# Editing a minibinder against cytochrome c

The target is a cytochrome c from Alphaproteobacteria, possibly a single domain of it: MSDLMIATIQPRHVRLWIAAHSGNWAFSAYELGNLKGAFNRVSRAQPLVDGNSFADMNAAVTQQPFDALAQAIKQKDLSQFERSYADLTAACNSCHQALNRAVVVIKVPQTASVADQDFAPGAE

The starting design is a 67-residue minibinder: SLPLNVDVEAMLEKYGFTPGEAAFMRELIRIARRARRRGDAMAAALQRILTSAFRYFVRKERRRRNQ

Folding the sequences together gives this model.
């Protein structure tokens, strides 16, 4: 479970933050899709947690933050993005706590970089 | 939105949550209440998440009852 989160979800979570804070809204939309895809891949690999559907637990806590993030990206609204991103991060942690994994704490980055990617917006 | 002061057990019974869904919802409610008591910066976010999760399972339960 935790290796799937680290390998598939957590990289998309931080890259989404970097993209929006770089003003690259096209890449932000792309990474939001990748993050949703990463959750879907984890759901297929581990469909049950404590006898409950992981897909249902995930959808229950992330659907609204994902919808709000999509809206913020469409409107190019960084303030809405930051609120919705904090909601998504809180959803990650609430599920970790509810599943007796409270030691795993995800935070909103204060600064972040990926050494081998240029996040600057391209020509549109 | 779902007030944090609701009678949790009455609410879960009224809407027919499965035992696993009820257990998950109880944990989300406990987490949101604790964050509010502590003045956690994420308390408002946790309230929104709780409300969204409640709505999700209520819709799912309605579909399940209709077979």
């Amino acid at each position: 479970m935790s290796d799937l989160m680290i390998a598939t979800i957590q990289p998309r979570h931080v890259r989404l933050w970097i993209a929006a804070h770089s003003g690259n809204w096209a890449f932000s939309a792309y990474e939001l899709g990748n993050l949703k895809g990463a959750f879907n891949r984890v759901s297929r690999a581990q469909p049950l947690v404590d006898g409950n559907s992981f897909a249902d637990m995930n959808a229950a806590v992330t659907q609204q933050p994902f919808d709000a993030l999509a809206q913020a990206i469409k409107q190019k609204d960084l303030s809405q993005f930051e609120r919705s991103y904090a909601d998504l991060t809180a959803a990650c942690n609430s599920c970790h706590q509810a599943l007796n994994r409270a030691v795993v704490v995800i935070k909103v980055p204060q600064t972040a970089s990926v050494a081998d990617q240029d996040f600057a917006p391209g020509a549109e | 939105s779902l007030p944090l002061n609701v009678d949790v057990e009455a609410m879960l019974e009224k809407y027919g949550f499965t035992p696993g869904e009820a257990a998950f919802m109880r944990e989300l409610i406990r987490i949101a209440r604790r964050a509010r008591r502590r003045g956690d910066a994420m308390a408002a976010a946790l309230q929104r998440i709780l409300t969204s999760a409640f709505r999700y399972f209520v819709r799912k339960e309605r579909r399940r009852r209709n077979q």

The site is mostly helical. One stretch of the target runs from Asp56 to Gln64, another from Ala86 to Ala98, and Asn52 lies in a nearby loop. Nonpolar residues such as Ala60, Val61, Ala90 and Ala91 share this surface with the acidic Asp56 and Asp87. The binder meets it with helices 2 and 3.

All structures and outcomes here come from computational prediction, and none from measurement. Each mutant is compared with the parent, the best design up to that point.

## 1. p.Ala53Leu

The edit p.Ala53Leu is computed to be strongly unfavorable, and the parent stays. Binder Ala53, in helix 3, rests against target Ala60, so close that their backbones hydrogen bond. The mutant cannot be placed reliably on the target. Leucine probably needs more room than this close approach allows.

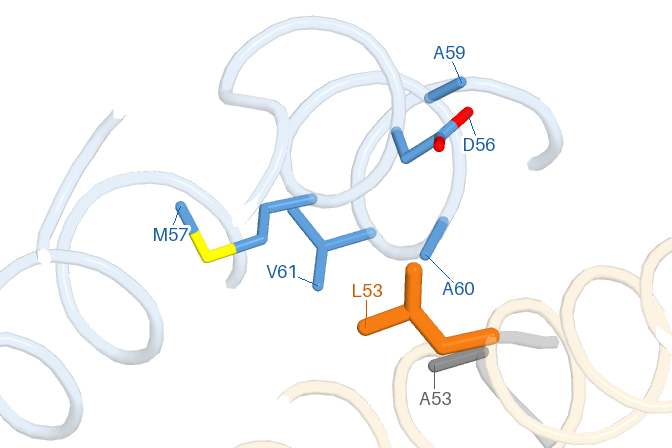
The p.Ala53Leu mutant is laid onto the parent's pose near target Ala60 and Val61, with the old side chain gray, the new one orange and target residues blue. The close-ups each come from a single predicted structure, whose polar contacts are dashed; the discussion ignores those that don't recur across predictions.

## 2. p.Ile31Val

With p.Ile31Val, predicted affinity is essentially unchanged, and the edit is dropped. In binder helix 2, Ile31 touches target Ser94, Gln97 and Ala98. The shorter valine reaches only Gln97, while binder Leu46 settles against target Ser94. The lost packing may be minor, or offset by that gain.

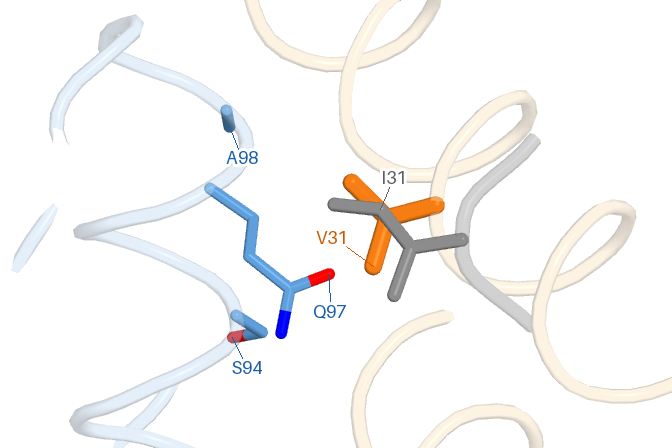
The edit p.Ile31Val is shown with target Ser94, Gln97 and Ala98.

## 3. p.Leu46Tyr

The predicted effect of p.Leu46Tyr is positive, and this mutant becomes the parent. Binder Leu46, in helix 3, only grazes target Ala90 and Ser94, whereas tyrosine packs against target Ala90 and Asn93. The larger ring plausibly spans a gap, with a hydroxyl suited to the polar surroundings. Binder Met42, Arg48 and Ile49 also gain packing, though Ile31 leaves target Ala98.

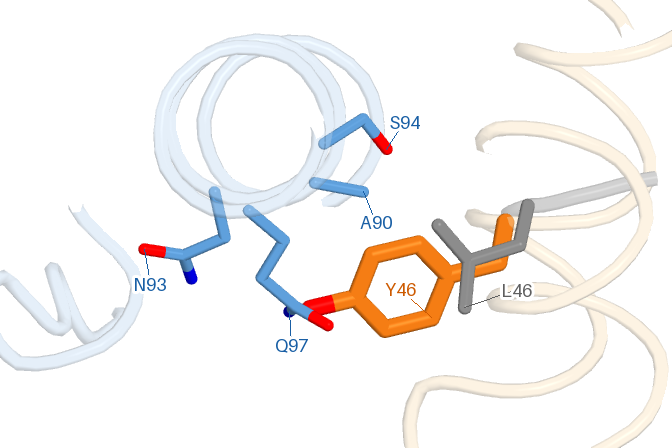
Target Ala90, Asn93, Ser94 and Gln97 appear beside p.Leu46Tyr.

## 4. p.Glu21Asn

The edit p.Glu21Asn is computed to be neutral and is not kept. Binder Glu21, in helix 2, just brushes target Asn52, and asparagine finds no consistent partner. The negative charge seems to contribute little here.

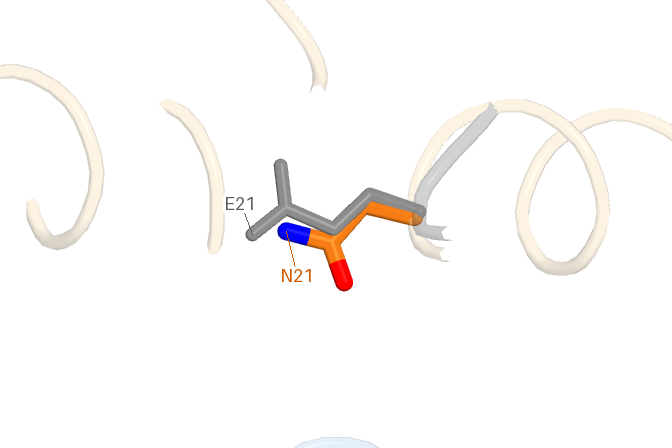
The edit p.Glu21Asn is shown with no target residue near enough to draw.

## 5. p.Gly20Asn

Predicted affinity holds level with p.Gly20Asn, so the parent stands. Glycine in binder helix 2 hardly meets the target loop, while asparagine lies against target Asn52 and hydrogen bonds to the backbone of target Gly51. Meanwhile binder Leu28 loses target Val61, which may cancel any gain.

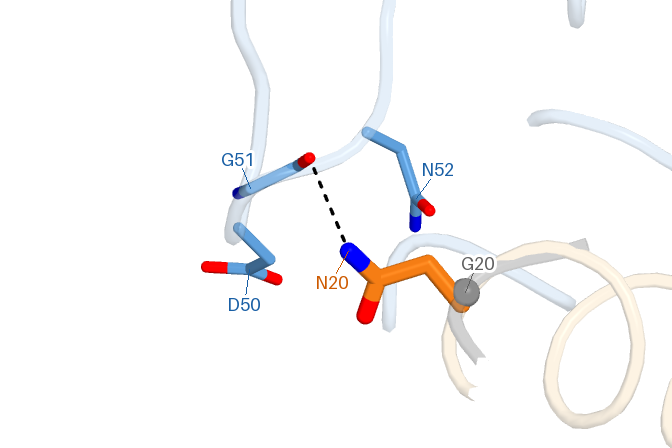
The edit p.Gly20Asn faces target Asp50, Gly51 and Asn52.

## 6. p.Ile31Met

For p.Ile31Met the predicted effect is negligible, and isoleucine stays. The long, flexible methionine keeps target Ser94 and Gln97 and adds Asn93, while binder Glu27 gains a hydrogen bond to target Gln97. Since valine is also neutral, this position seems tolerant of size.

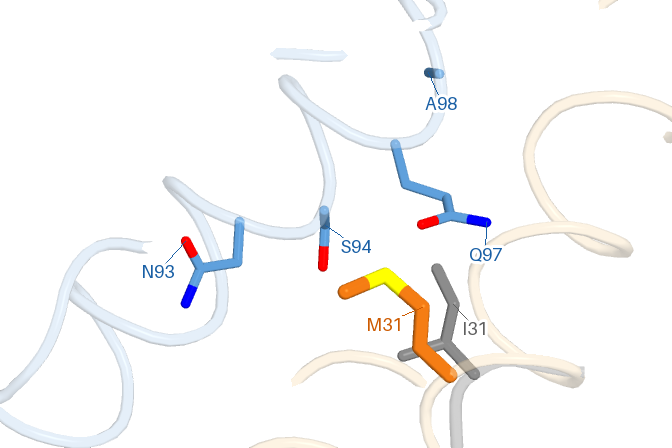
The edit p.Ile31Met is drawn with target Asn93, Ser94, Gln97 and Ala98.

## 7. p.Glu21Asn/p.Phe24His/p.Leu28Gly/p.Ala45Pro

With p.Glu21Asn/p.Phe24His/p.Leu28Gly/p.Ala45Pro, predicted affinity is far lower, and the set is discarded. No dependable pose emerges. In the parent, binder Phe24 covers target Met57, Val61 and Ala98, binder Leu28 meets target Val61, and binder Ala45 meets target Asp87. Histidine and glycine reduce the hydrophobic face of helix 2, and proline could distort helix 3. Any of these may be responsible, while p.Glu21Asn alone is neutral.

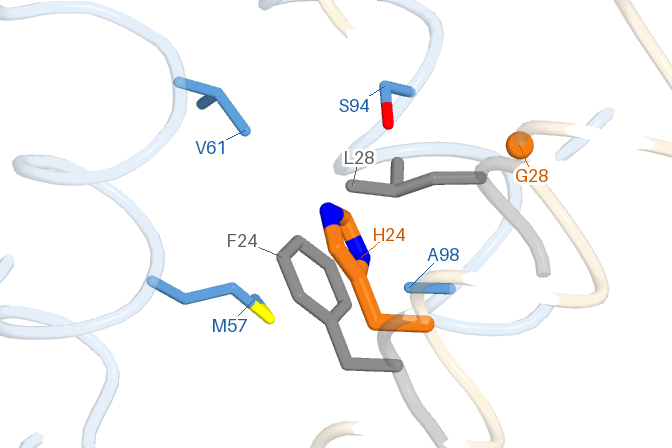
The edits p.Phe24His/p.Leu28Gly appear with target Met57, Val61, Ser94 and Ala98.

## 8. p.Ser52Phe

The edit p.Ser52Phe leaves predicted affinity about the same and is set aside. Binder Ser52, in helix 3, skims target Ala60 and Gln64. Phenylalanine lies against target Gln64 and Pro65, but binder Ile49 loses that proline and binder Tyr56 loses its packing on target Asp56. The added bulk appears to trade old contacts for new.

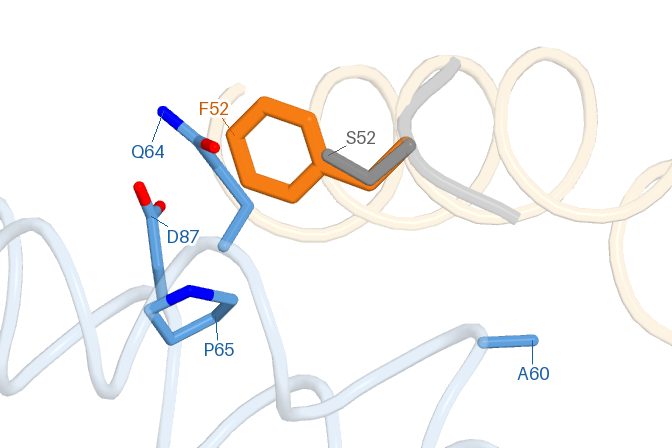
Target Ala60, Gln64, Pro65 and Asp87 are shown around p.Ser52Phe.

## 9. p.Leu12Ala/p.Tyr15His/p.Glu21Asn/p.Ser52Asp

The combination p.Leu12Ala/p.Tyr15His/p.Glu21Asn/p.Ser52Asp is computed to be favorable, and all four edits enter the parent. Binder Asp52 packs against target Gln64, whose amide is a reasonable neighbor for a carboxylate. Binder Asn21 lightly touches target Asp56, and binder Ile49 loses target Pro65. Positions 12 and 15, in binder helix 1, have no stable target contact before or after. The gain cannot be assigned to any one edit.

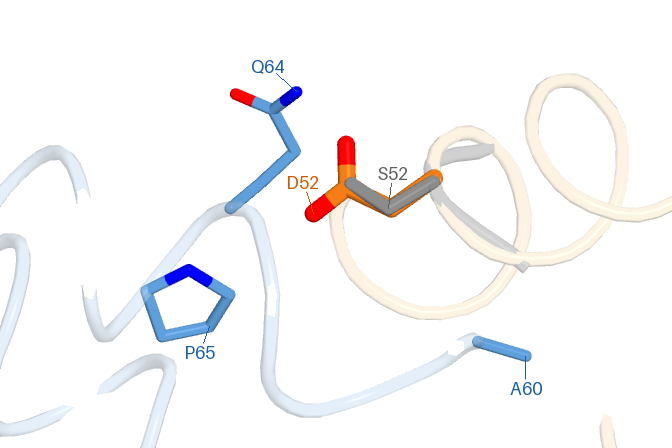
The edit p.Ser52Asp is shown with target Ala60, Gln64 and Pro65.

## 10. p.Arg59Thr

The predicted effect of p.Arg59Thr is neutral, and arginine remains. Binder Arg59, in helix 3, only just reaches target Gln63, and the shorter threonine makes no lasting contact. So marginal a touch apparently costs little to lose.

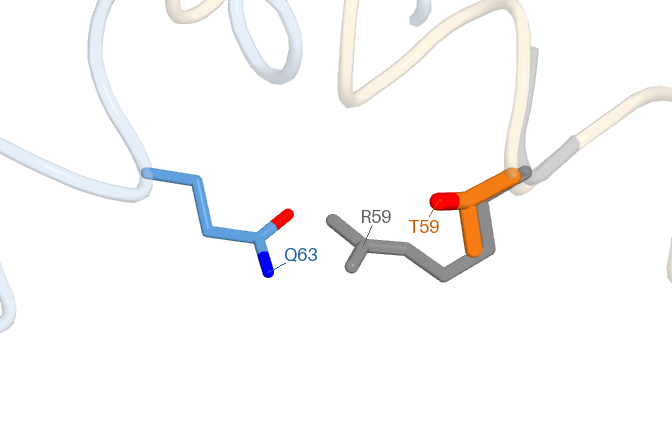
The edit p.Arg59Thr appears beside target Gln63.

## 11. p.Tyr56Gln

Predicted affinity is much lower with p.Tyr56Gln, which is rejected. Binder Tyr56, in helix 3, lies across target Ala59 and Ala60, while glutamine retains only Ala60. Binder Leu28 also loses target Val61, and binder Ala53 loses its backbone hydrogen bond to target Ala60. A broad ring likely covers these alanines, and steadies the neighboring interface, better than a flexible amide can.

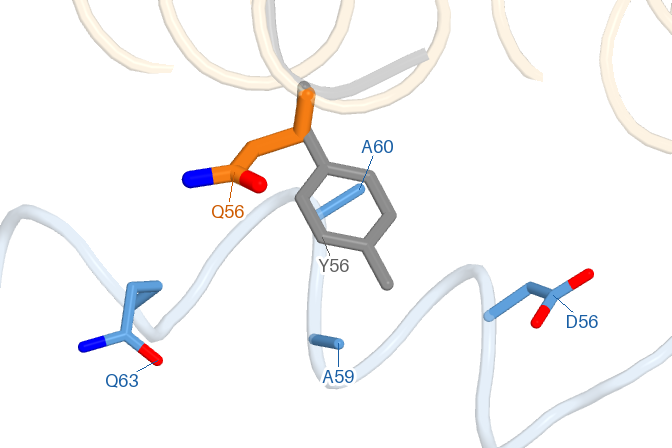
The edit p.Tyr56Gln is drawn with target Asp56, Ala59, Ala60 and Gln63.

## 12. p.Ile31Asn/p.Met42Ser/p.Ile49Leu/p.Asp52Ala

Together, p.Ile31Asn/p.Met42Ser/p.Ile49Leu/p.Asp52Ala have a negative predicted effect, and the parent is unchanged. Binder Asn31 swaps packing for a hydrogen bond to target Gln97. In binder helix 3, Ser42 gives up target Ala86, Thr89 and Ala90, and Ala52 scarcely reaches target Gln64. Binder Leu49 keeps target Val61, Ala90 and Ala91 but loses Asp87. The backbone hydrogen bond of binder Ala53 also goes. Small losses may add up, despite some new packing elsewhere.

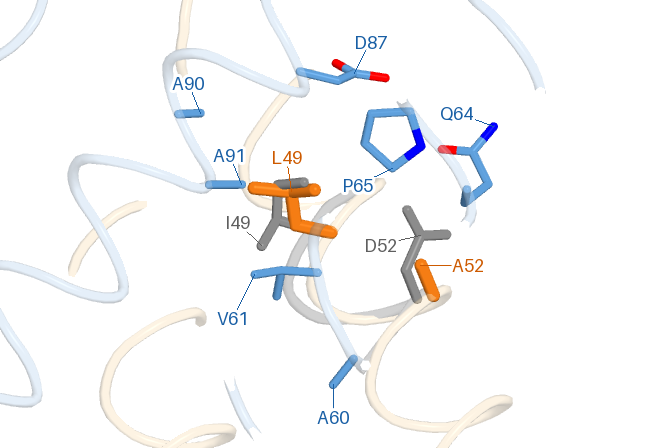
The edits p.Ile49Leu/p.Asp52Ala are shown near target Val61, Gln64, Asp87, Ala90 and Ala91.

## 13. p.Lys60Ile

The edit p.Lys60Ile makes little difference to predicted affinity and is not adopted. Binder Lys60, in helix 3, forms a salt bridge with target Asp56, which isoleucine merely brushes. The charge pair seems dispensable, perhaps because water competes for both partners.

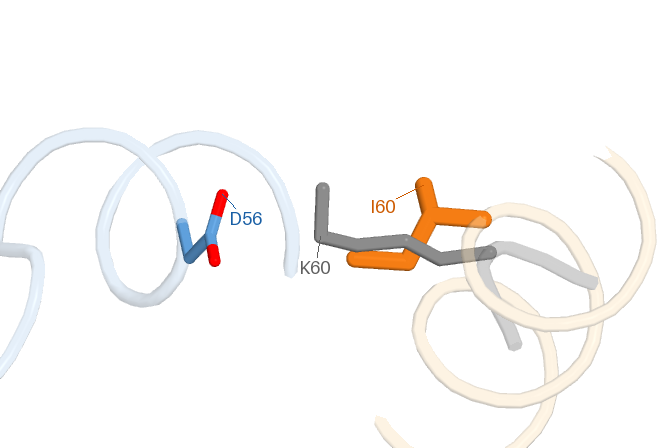
Target Asp56 is drawn next to p.Lys60Ile.

## 14. p.Thr18Ser/p.Asn21Gln/p.Tyr46Leu/p.Asp52Ser

The set p.Thr18Ser/p.Asn21Gln/p.Tyr46Leu/p.Asp52Ser is computed to be unfavorable and is dropped. Binder positions 46 and 52 return to their starting residues, exchanging packing on target Ala90, Asn93 and Gln64 for glancing contact. Binder loop position 18 stays off the target, and position 21 still grazes target Asp56. Given mutant 3, losing tyrosine probably contributes, though it is not isolated here.

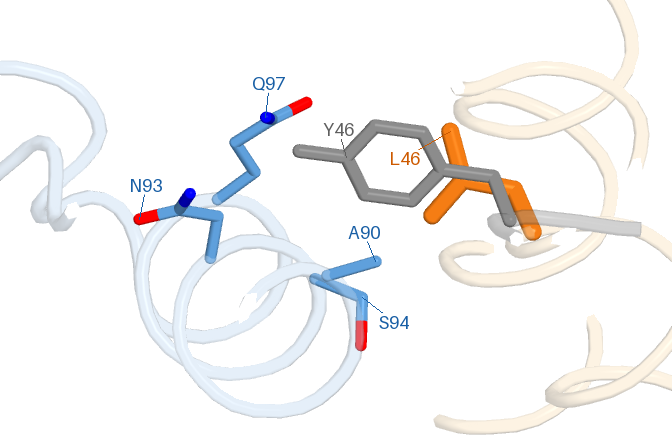
The edit p.Tyr46Leu appears with target Ala90, Asn93, Ser94 and Gln97.

## 15. p.Ile31Asn

Alone, p.Ile31Asn has no clear predicted effect, so the parent stays. Asparagine replaces packing against target Ser94 and Gln97 with hydrogen bonds to the same residues, and binder Ala45 gains target Ala86 and Asp87. This polar patch seems to accept either chemistry, suggesting that the decline in mutant 12 involves its other edits.

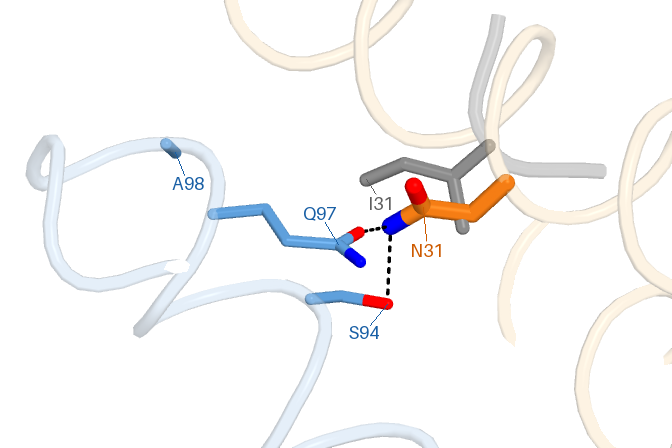
Target Ser94, Gln97 and Ala98 are shown with p.Ile31Asn.

## 16. p.Glu27Asp/p.Arg30Asp/p.Arg48Val/p.Phe57Ala

The predicted effect of p.Glu27Asp/p.Arg30Asp/p.Arg48Val/p.Phe57Ala is strongly negative, and none is kept. The mutant's placement is too uncertain to interpret. In the parent's helix 2, Glu27 meets target Ala98 and Arg30 skims target Gln97. In its helix 3, Arg48 forms a salt bridge with target Asp87, and Phe57 covers target Asp56 and Ala60. Losing the bridge, losing the ring and making the binder more negative near acidic residues could all contribute.

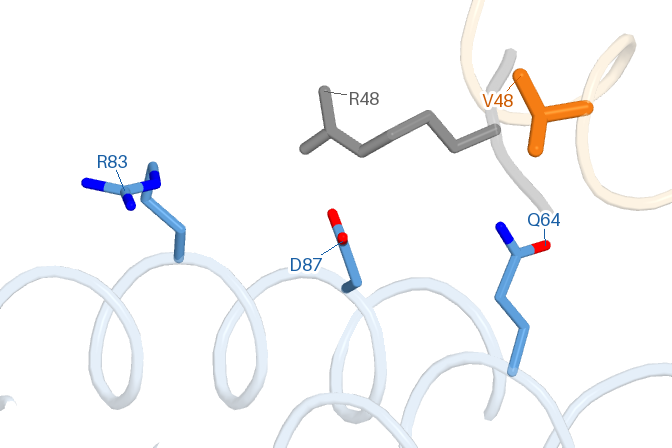
The edit p.Arg48Val is drawn with target Gln64, Arg83 and Asp87.

## 17. p.Gly20His

The edit p.Gly20His is computed to be neutral, and glycine stays. Histidine rests against target Gly51 and Asn52, where glycine makes only faint contact with Asn52. As with asparagine, reaching this loop brings no evident benefit.

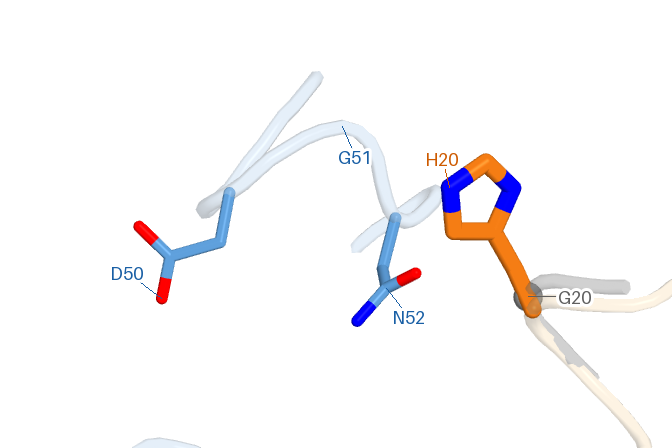
The edit p.Gly20His appears near target Asp50, Gly51 and Asn52.

## 18. p.Asn21Arg/p.Ile49Lys/p.Arg59Lys/p.Lys60Arg

For p.Asn21Arg/p.Ile49Lys/p.Arg59Lys/p.Lys60Arg, predicted affinity is far lower, and the parent is retained. Binder Ile49 sits among target Val61, Asp87, Ala90 and Ala91, but the mutant adopts a different pose, with Lys49 against target Ala60. Binder Arg21 hydrogen bonds to target Asn52, binder Arg60 leaves target Asp56 for Asp50 and Gly51, and binder Lys59 has no regular partner. The cost of burying a charge at position 49 is a plausible cause, though untested alone.

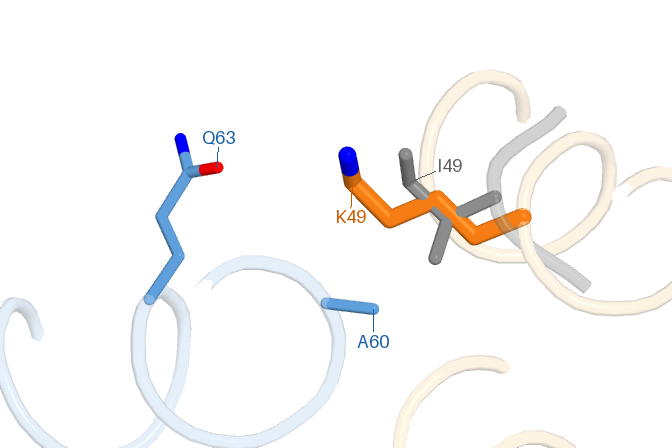
The edit p.Ile49Lys is shown near target Ala60 and Gln63, with the parent laid onto the new pose.

## 19. p.Leu50Ala

Predicted affinity is higher with p.Leu50Ala, which is carried forward. Neither residue at this position in binder helix 3 consistently touches the target. Elsewhere, binder Gly20 and Asn21 gain hydrogen bonds to target Asn52 and Asp56, respectively, and binder Leu28 gains target Ser94. Binder Met42 loses target Ala86 and Ala90, and binder Tyr46 loses target Asn93. Direct contacts do not explain the result; a smaller side chain may let the helices settle differently.

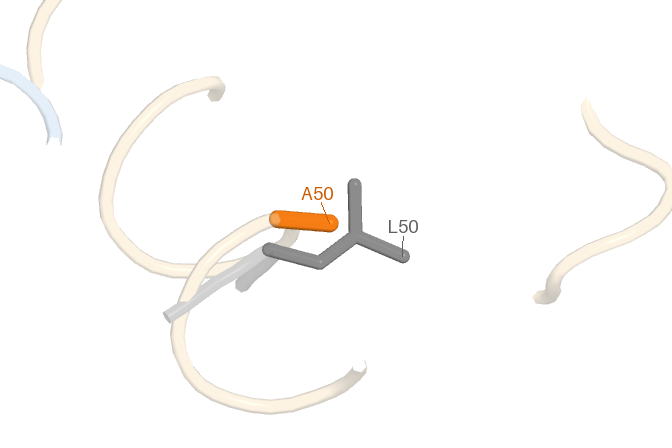
The edit p.Leu50Ala is shown with no target residue within drawing range.

## The final design

Mutant 19 is the best design overall, with predicted affinity far higher than at the start and a confidently modelled interface. It carries p.Leu12Ala/p.Tyr15His/p.Glu21Asn/p.Leu46Tyr/p.Leu50Ala/p.Ser52Asp.

Its sequence is: SLPLNVDVEAMAEKHGFTPGNAAFMRELIRIARRARRRGDAMAAAYQRIATDAFRYFVRKERRRRNQ

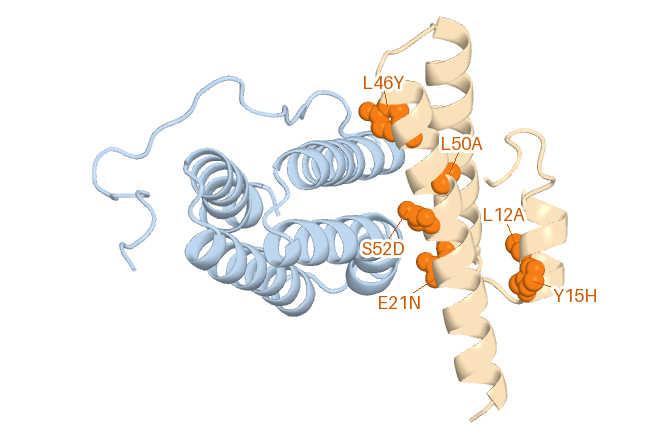
The whole final complex shows the target in pale blue and the binder in pale orange, with side chains that differ from the start as orange spheres.

## What this target wants from a binder

The predictions favor a hydrophobic center, with binder Phe24, Leu28 and Ile49 around target Val61, and binder Tyr56 and Phe57 beside a small Ala53 over target Ala60. Single edits support tyrosine at binder positions 46 and 56 and alanine at 50 and 53. Support for binder Phe24, Leu28, Ile49 and Phe57 comes only from combined edits, as it does for Arg48 opposite target Asp87 and Asp52 opposite target Gln64.

Binder positions 20, 21, 31, 59 and 60 tolerate the single edits tried, and extra contacts from those edits bring no predicted gain. The predictions disfavor bulk at binder position 53 and loss of the ring at 56. Less certainly, they argue against a charge at 49, a thinner hydrophobic face on helix 2, proline within helix 3, and replacing the binder's arginines at 30 and 48 with acidic or nonpolar residues.